User: How does a nanobody grip a surface that mixes acidic side chains, arginines and small hydrophobic patches? The target is a calcium-binding protein from Chromatiaceae, possibly one domain of it.

Target: MPKHQIDEEREERIETEVLVDTYNDEEAVAGWSCYLGEKLSFPFQARCIKESQRSPLKLGETVQVLGMINDDECLTDMAVEVAWAGRTCGVPLSHLQGIDVDEQTAEAIADWQYWLASGNRL

Starting nanobody: QVQLQESGGGLVQAGGSLRLSCAASGRTFKDLSIGWFRQAPGKEREFVAAVDAFDGSTYYADSVKGRFTISRDNAKNTVFLQMNSLKPEDTAVYYCAGAYAVVLPSRESWYDYWGKGTQVTVSS

Predicted structure:
């Protein structure tokens, strides 16, 4: 995994807006779920930036993101529902990046990506 | 919406230098990976250089490696392309392009935002 650049503004935003007063995994999940749910403007277009054996998406493929999936079954990523080829499926938000999204949506997705890249997990 | 605008193009003698600028609107510039592409008359647009927003990695086409340097200044919302030892073959319209993630920096399909282009002409 390549080393990302340190972003002090993003570090502060995550600490003070996402994870304020969080002390365990459940509180961190709730913080991220609340933050992403508030900041992401659904629906939006996204591009697949990571493939997985359990997903039909291919690198570079575009999808429409419809909303958060509020299922605590997976504690390692925030999941979103996507429209793809006339169907819907759930994919990790970390596998997607916004296309021509508003800046609030772009910032929140980048915050999530940054936090995961720093070695953090839910 | 993010908008990109190039500047710094012009006419220069072979062996000379120019610095192109790509300025971006918006507060999310630091999250944009930025690439430079160029198109000479009658040719397909080709990759020149890119800088990744996430880890700062830089990429160059073989034809410009060692002569061109890409850099970014997030405080100024600007990416620069320093072009040294210019050759007549470098004559083209230079385009700045951006996206929030670019897995394959040399591929145009990964870039979502494009500037209007700036002409660079290198005379012999």
């Amino acid at each position: 995994m390549p080393k990302h650049q340190i972003d002090e503004e993003r570090e502060e935003r995550i600490e003070t807006e996402v994870l304020v007063d969080t002390y365990n995994d459940e509180e961190a999940v709730a913080g991220w779920s609340c933050y992403l749910g508030e900041k992401l403007s659904f629906p939006f277009q996204a591009r697949c930036i990571k493939e997985s054996q359990r997903s039909p998406l291919k690198l570079g493929e575009t999808v429409q993101v419809l909303g958060m999936i509020n299922d605590d079954e997976c504690l390692t990523d925030m999941a979103v529902e996507v429209a793809w080829a006339g169907r819907t499926c759930g994919v990790p938000l970390s596998h997607l990046q916004g296309i021509d999204v508003d800046e609030q949506t772009a910032e929140a997705i980048a915050d999530w990506q940054y936090w995961l890249a720093s070695g953090n997990r839910l | 919406q993010v908008q990109l605008q190039e500047s710094g193009g012009g006419l220069v003698q072979a062996g000379g230098s120019l610095r192109l600028s790509c300025a971006a609107s918006g507060r999310t510039f630091k999250d944009l990976s930025i690439g430079w592409f160029r198109q000479a008359p009658g040719k397909e647009r080709e990759f020149v250089a890119a800088v990744d927003a996430f880890d700062g990695s830089t990429y160059y086409a073989d034809s410009v490696k060692g002569r061109f340097t890409i850099s970014r200044d997030n405080a100024k919302n600007t990416v620069f392309l320093q072009m040294n030892s210019l050759k007549p073959e470098d004559t083209a319209v230079y385009y700045c392009a951006g996206a929030y993630a670019v897995v394959l920096p040399s591929r145009e399909s990964w870039y979502d935002y494009w500037g209007k282009g700036t002409q660079v002409t290198v005379s012999s």

Reply: Burying charges costs hydration, which suitable partners must repay. Every structure and outcome here is computed, and none has been checked experimentally. Numbering is sequential along each chain, without an antibody scheme. Each mutant is compared with the template, the best design so far.

User: What does Y100T do in the binder's CDR3?

Reply: Tyr100 rests against the target's Gln97 and Ala106. The mutation is predicted to be severely damaging, leaving no reliable binding pose. Threonine is probably too short to fill the ring's space.

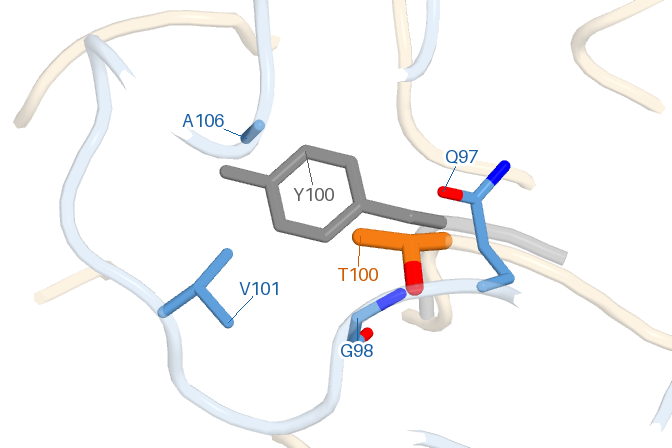
Y100T overlaid on the template near Gln97 and Ala106, with the old side chain gray, the new one orange and target residues blue. Each close-up shows one of several predicted models, with close polar atoms joined by dashes; a bond that most other predictions lack is treated as absent in the text.

User: And A101P, next door?

Reply: Ala101 touches the target's Ile49 and Gln97. The predicted effect is strongly negative, with no dependable placement. Proline lacks an amide hydrogen and restricts the backbone, which may distort CDR3.

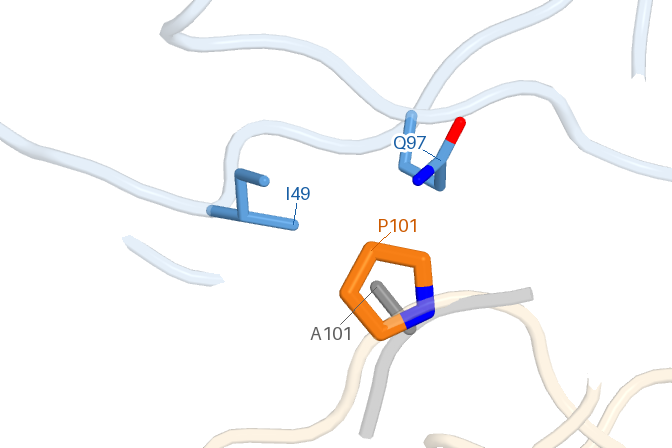
A101P overlaid near target Ile49 and Gln97.

User: What about D31H in CDR1?

Reply: Asp31 forms a salt bridge with the target's helical Arg10 and touches Ala110. The modelled interaction gets much weaker, and the pose becomes uncertain. Mostly neutral histidine presumably cannot replace that charge pairing.

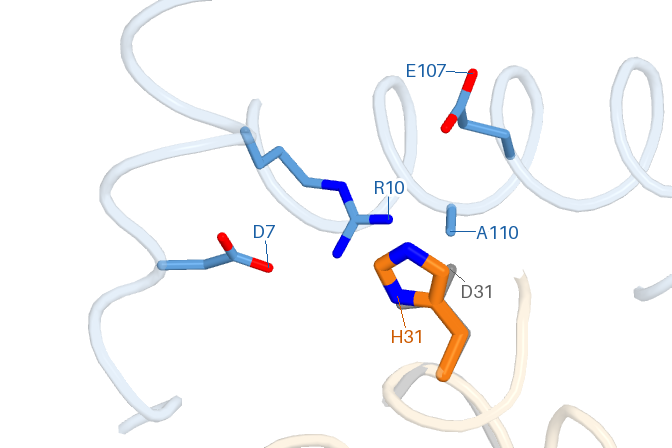
D31H overlaid near target Arg10 and Ala110.

User: F54Y together with Y113N?

Reply: Phe54 in CDR2 contacts the target's His4 and Ala117, while Tyr113 in CDR3 lies against target Asp100 and hydrogen-bonds to its backbone. This mutant is predicted to bind far more weakly, without a credible pose. Either the added hydroxyl or the shortening at 113 could be responsible.

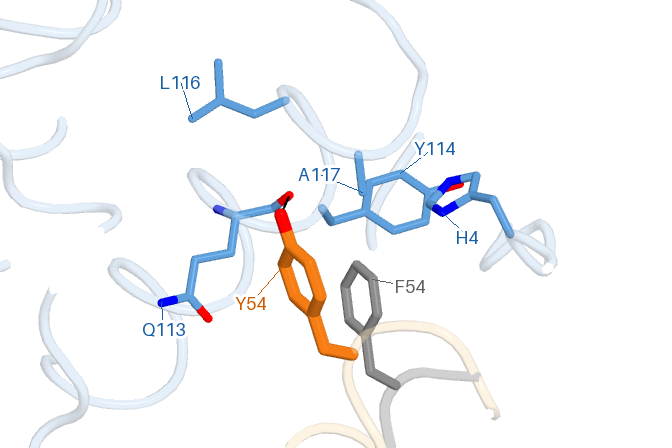
F54Y near target His4 and Ala117.

User: How about T28I with D112W?

Reply: Thr28 in CDR1 hydrogen-bonds to the target's helical Glu103, and Asp112 in CDR3 pairs with Arg47 on a target strand. The combination is predicted to be very damaging, and no trustworthy complex emerges. Both polar side chains become hydrophobic, so their effects cannot be separated.

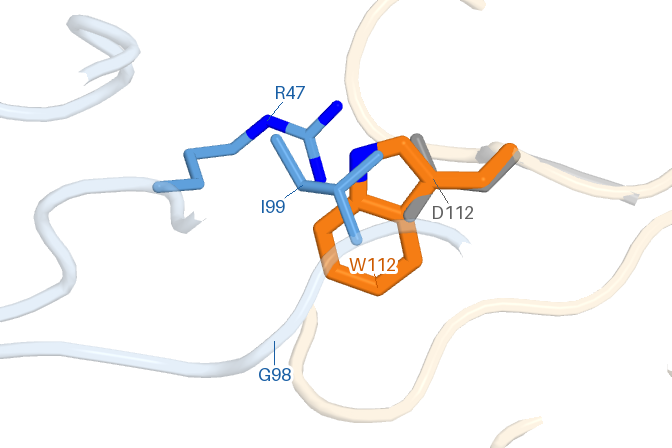
D112W overlaid near target Arg47.

User: K30Y plus F54S?

Reply: Lys30 in CDR1 bridges the target's Asp7 and Glu9, despite Arg10 nearby; Phe54 touches His4 and Ala117. The predicted effect is sharply negative, with the binder's position unresolved. Losing the charge, the ring or both could explain it.

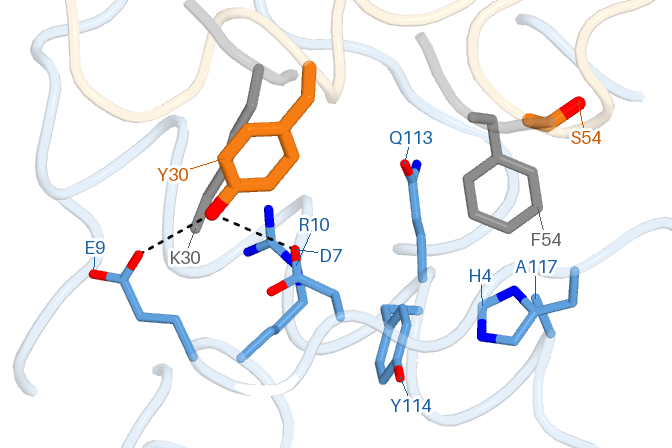
K30Y and F54S near target His4, Asp7, Glu9 and Ala117.

User: What happens with W110N?

Reply: Trp110 in CDR3 covers the target's Arg47, Ile49, Leu59 and Gly60. The modelled interaction gets weaker. Asparagine only grazes Arg47, probably reaching too little of the surface to compensate.

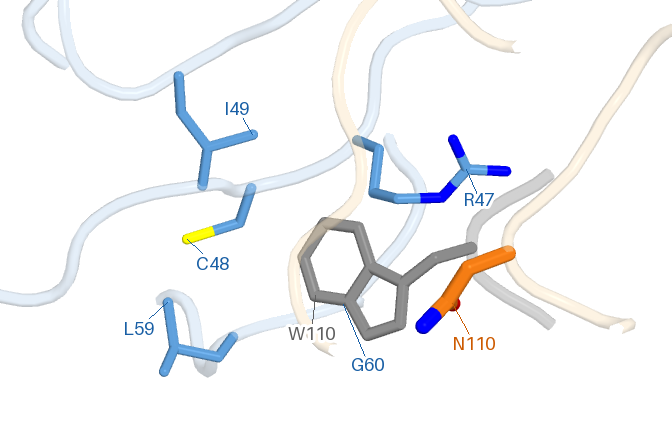
W110N near target Arg47, Ile49, Leu59 and Gly60.

User: And G26P?

Reply: Gly26 in CDR1 just brushes the target's Glu103. The mutation is predicted to be damaging. Proline makes no lasting contact, and the binder's Thr28 loses a hydrogen bond to Glu103, suggesting that the constrained backbone shifts the loop.

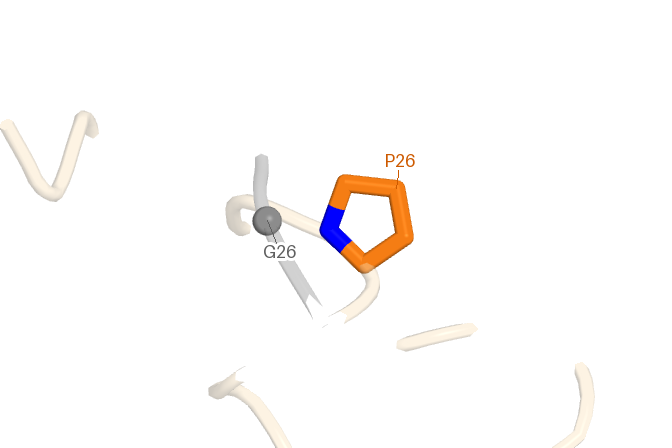
G26P with the earlier binder overlaid on the new pose and no target residue close enough to draw.

User: What does W110Q do?

Reply: It again removes the tryptophan spanning target Arg47, Ile49, Leu59 and Gly60. This mutant is predicted to bind more tightly and becomes the template.

Gln110 lies against Arg47, which also gains contact with the binder's Val103 and a hydrogen bond with the Ala101 backbone. Tyr100 trades target Gln97 for Val101, while the Asp112–Arg47 salt bridge and Phe54–His4 contact disappear. Glutamine, longer than asparagine and slimmer than tryptophan, may let CDR3 settle better.

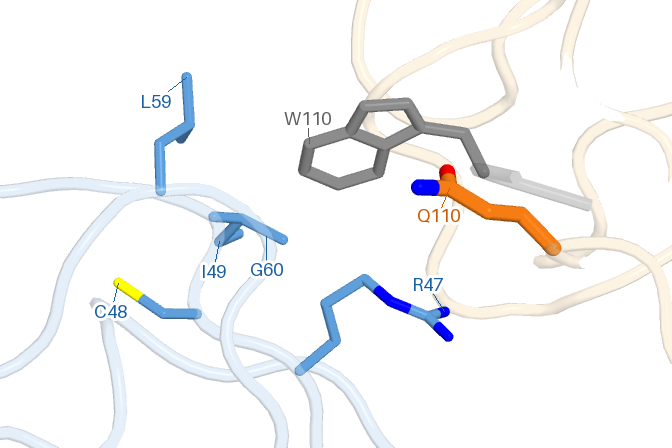
W110Q near target Arg47, Ile49, Leu59 and Gly60.

User: And Q110Y from there?

Reply: Gln110 rests on the target's Arg47. The modelled interaction gets far weaker, with no convincing pose. A rigid ring may not suit the resettled loop, though the contacts don't explain so large a loss.

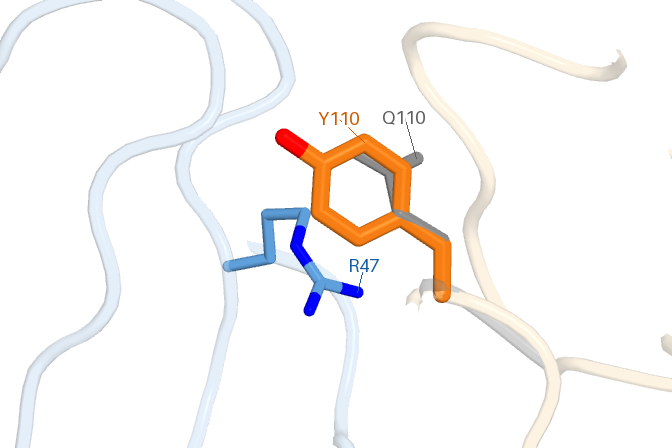
Q110Y overlaid near target Arg47.

User: How does G26L fare?

Reply: Gly26 still has only a glancing contact with target Glu103. The mutation is predicted to be advantageous and is carried forward. Leucine presses against Glu103, plausibly adding buried surface without proline's backbone constraint. Binder Lys30 loses its close packing with Asp7, and Asp31 with Ala110, but their salt bridges remain.

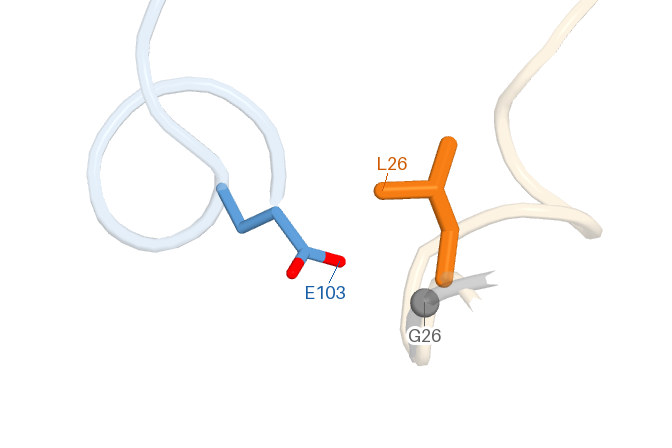
G26L beside target Glu103.

User: L104D with Y113K, both in CDR3?

Reply: Leu104 has no persistent target contact; Tyr113 touches and hydrogen-bonds to Asp100 in a target loop. The predicted effect is positive, so both join the template. Lys113 forms a salt bridge with Asp100, although the binder's Asp112 now sits near that same negative charge. Asp104 makes no regular contact. The bridge is a plausible cause, but neither mutation is tested alone.

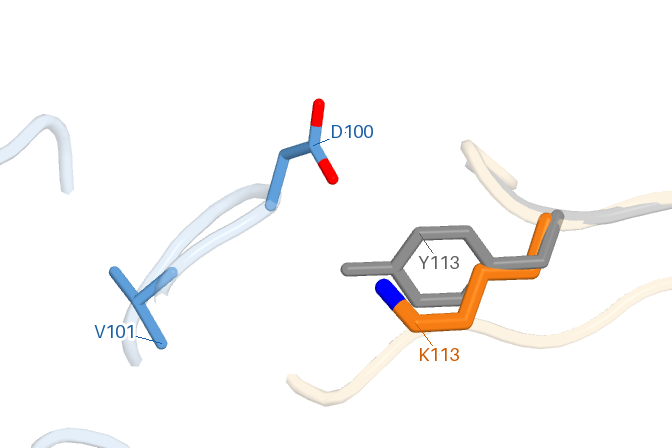
Y113K near target Asp100 and Val101.

User: What about K30Y by itself?

Reply: Lys30 still pairs with the target's Asp7 and Glu9. The mutant is predicted to bind much more weakly and has no settled pose. This isolates the lysine, whose two salt bridges apparently outweigh any repulsion from target Arg10.

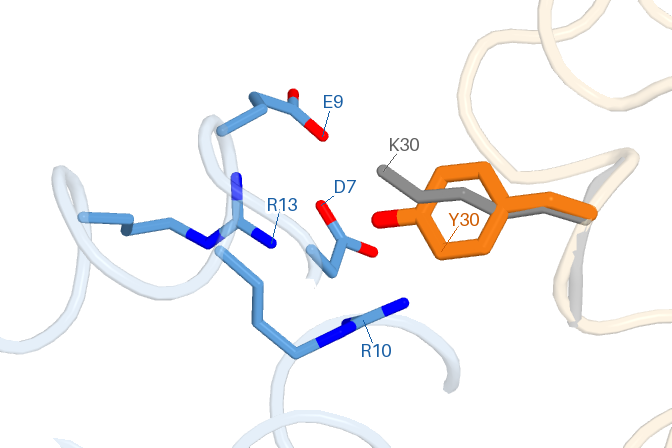
K30Y overlaid near target Asp7, Glu9 and Arg10.

User: R27L together with D31N?

Reply: Arg27 in CDR1 bridges the target's Glu103 and Glu107, and its backbone hydrogen-bonds to Glu103. Asp31 pairs with Arg10 and touches Ala110. The pair is predicted to be highly damaging, leaving the docking uncertain. Both mutations remove charges that have partners, so either could account for it.

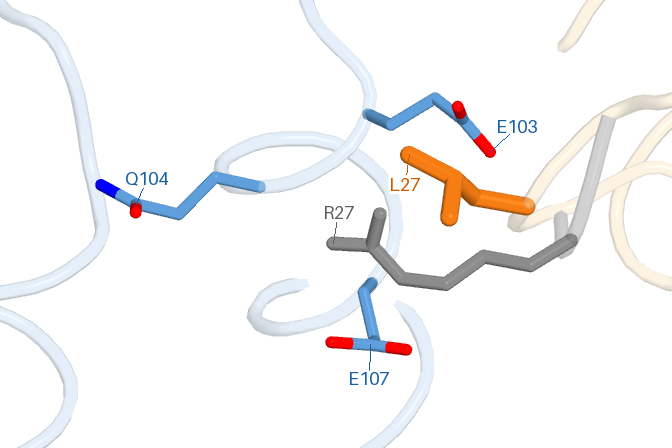
R27L overlaid near target Glu103 and Glu107.

User: And D55K in CDR2?

Reply: Asp55 skims the target's Pro2 and Lys3. The reversal is predicted to be tolerated, with about the same result, so the template stays. Lysine finds no steady partner, suggesting that charge matters little at this edge.

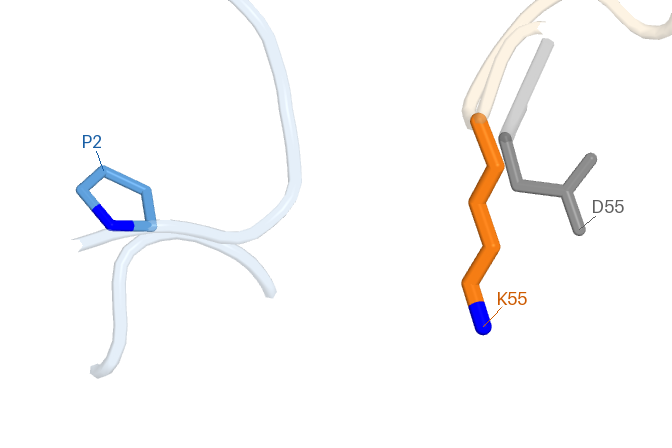
D55K near target Pro2.

User: What does F54L do?

Reply: In this template, Phe54 only lightly touches the target's Gln113 and Ala117. The modelled interaction is essentially unchanged, and the mutation is not kept. Leucine brushes Gln113, so the ring seems dispensable at this stage.

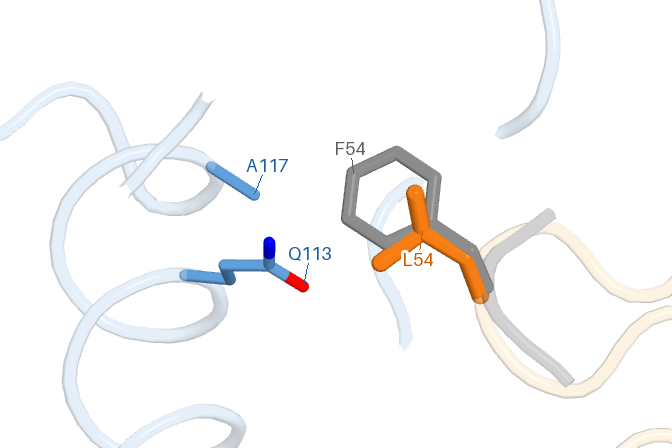
F54L near target Gln113 and Ala117.

User: D55R with Y100H?

Reply: Asp55 grazes target Pro2 and Lys3, while Tyr100 sits against Val101 and Ala106. The predicted effect is strongly negative. Arg55 has no stable contact, and His100 keeps only Ala106. The binder's Arg27 shifts its packing from Glu103 to Glu107, and Thr28 meets Ala106. Since lysine is tolerated at 55, the smaller, more polar ring at 100 is the likelier cause, though it is not isolated.

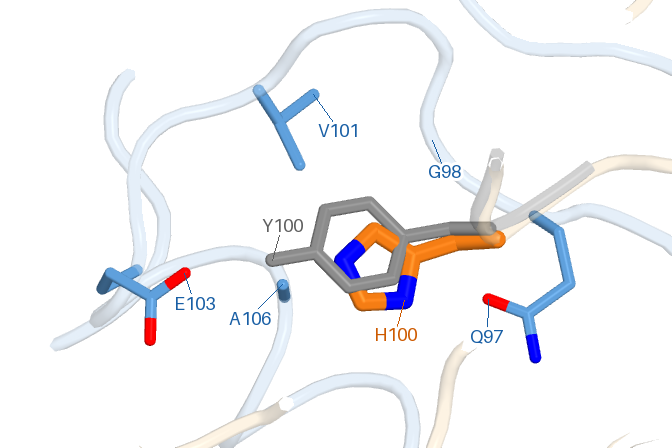
Y100H near target Val101, Glu103 and Ala106.

User: And Y100M?

Reply: It replaces the same ring against target Val101 and Ala106. The modelled interaction gets much weaker. Methionine touches Gln97 and Ala106 instead. Binder Arg27 gains packing with Glu107 and Thr28 with Ala106, but Thr28 loses a hydrogen bond to Glu103. Hydrophobicity alone seems insufficient; tyrosine's shape may also help position CDR1.

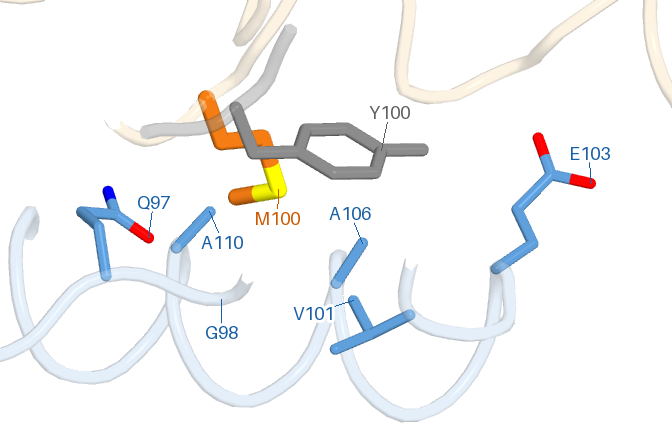
Y100M near target Gln97, Val101, Glu103 and Ala106.

User: Which design comes out best overall?

Reply: The one carrying G26L, L104D, W110Q and Y113K. It is predicted to bind far more tightly than the starting nanobody, with a confidently modelled interface.

Final nanobody: QVQLQESGGGLVQAGGSLRLSCAASLRTFKDLSIGWFRQAPGKEREFVAAVDAFDGSTYYADSVKGRFTISRDNAKNTVFLQMNSLKPEDTAVYYCAGAYAVVDPSRESQYDKWGKGTQVTVSS

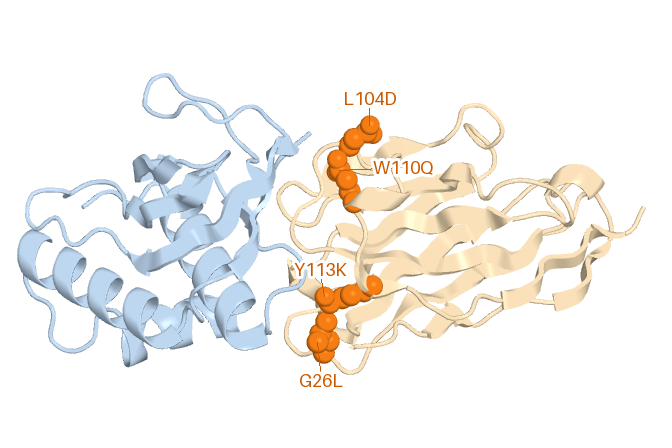
The final complex, with the target pale blue, the binder pale orange and the changed side chains as orange spheres.

User: So what does this target want from a binder?

Reply: The predictions favor matched charges in CDR1: Lys30 facing the target's Asp7 and Glu9, and Asp31 facing Arg10. Arg27 and Thr28 hold target Glu103 and Glu107, though neither is tested alone, and Leu26 adds contact with Glu103.

In CDR3, they favor tyrosine at 100 against target Val101 and Ala106, alanine at 101 with its backbone bonded to Arg47, and glutamine at 110 beside that arginine. Binder Val103 covers the Ile49 and Leu59 patch. Lysine at 113 complements target Asp100, with its benefit seen only alongside L104D. Positions 54 and 55 appear more forgiving in the final design.

The predictions argue against proline at 26 or 101, removing the charges at 30 or 31, shrinking Tyr100, and replacing Gln110 with asparagine or a bulky aromatic.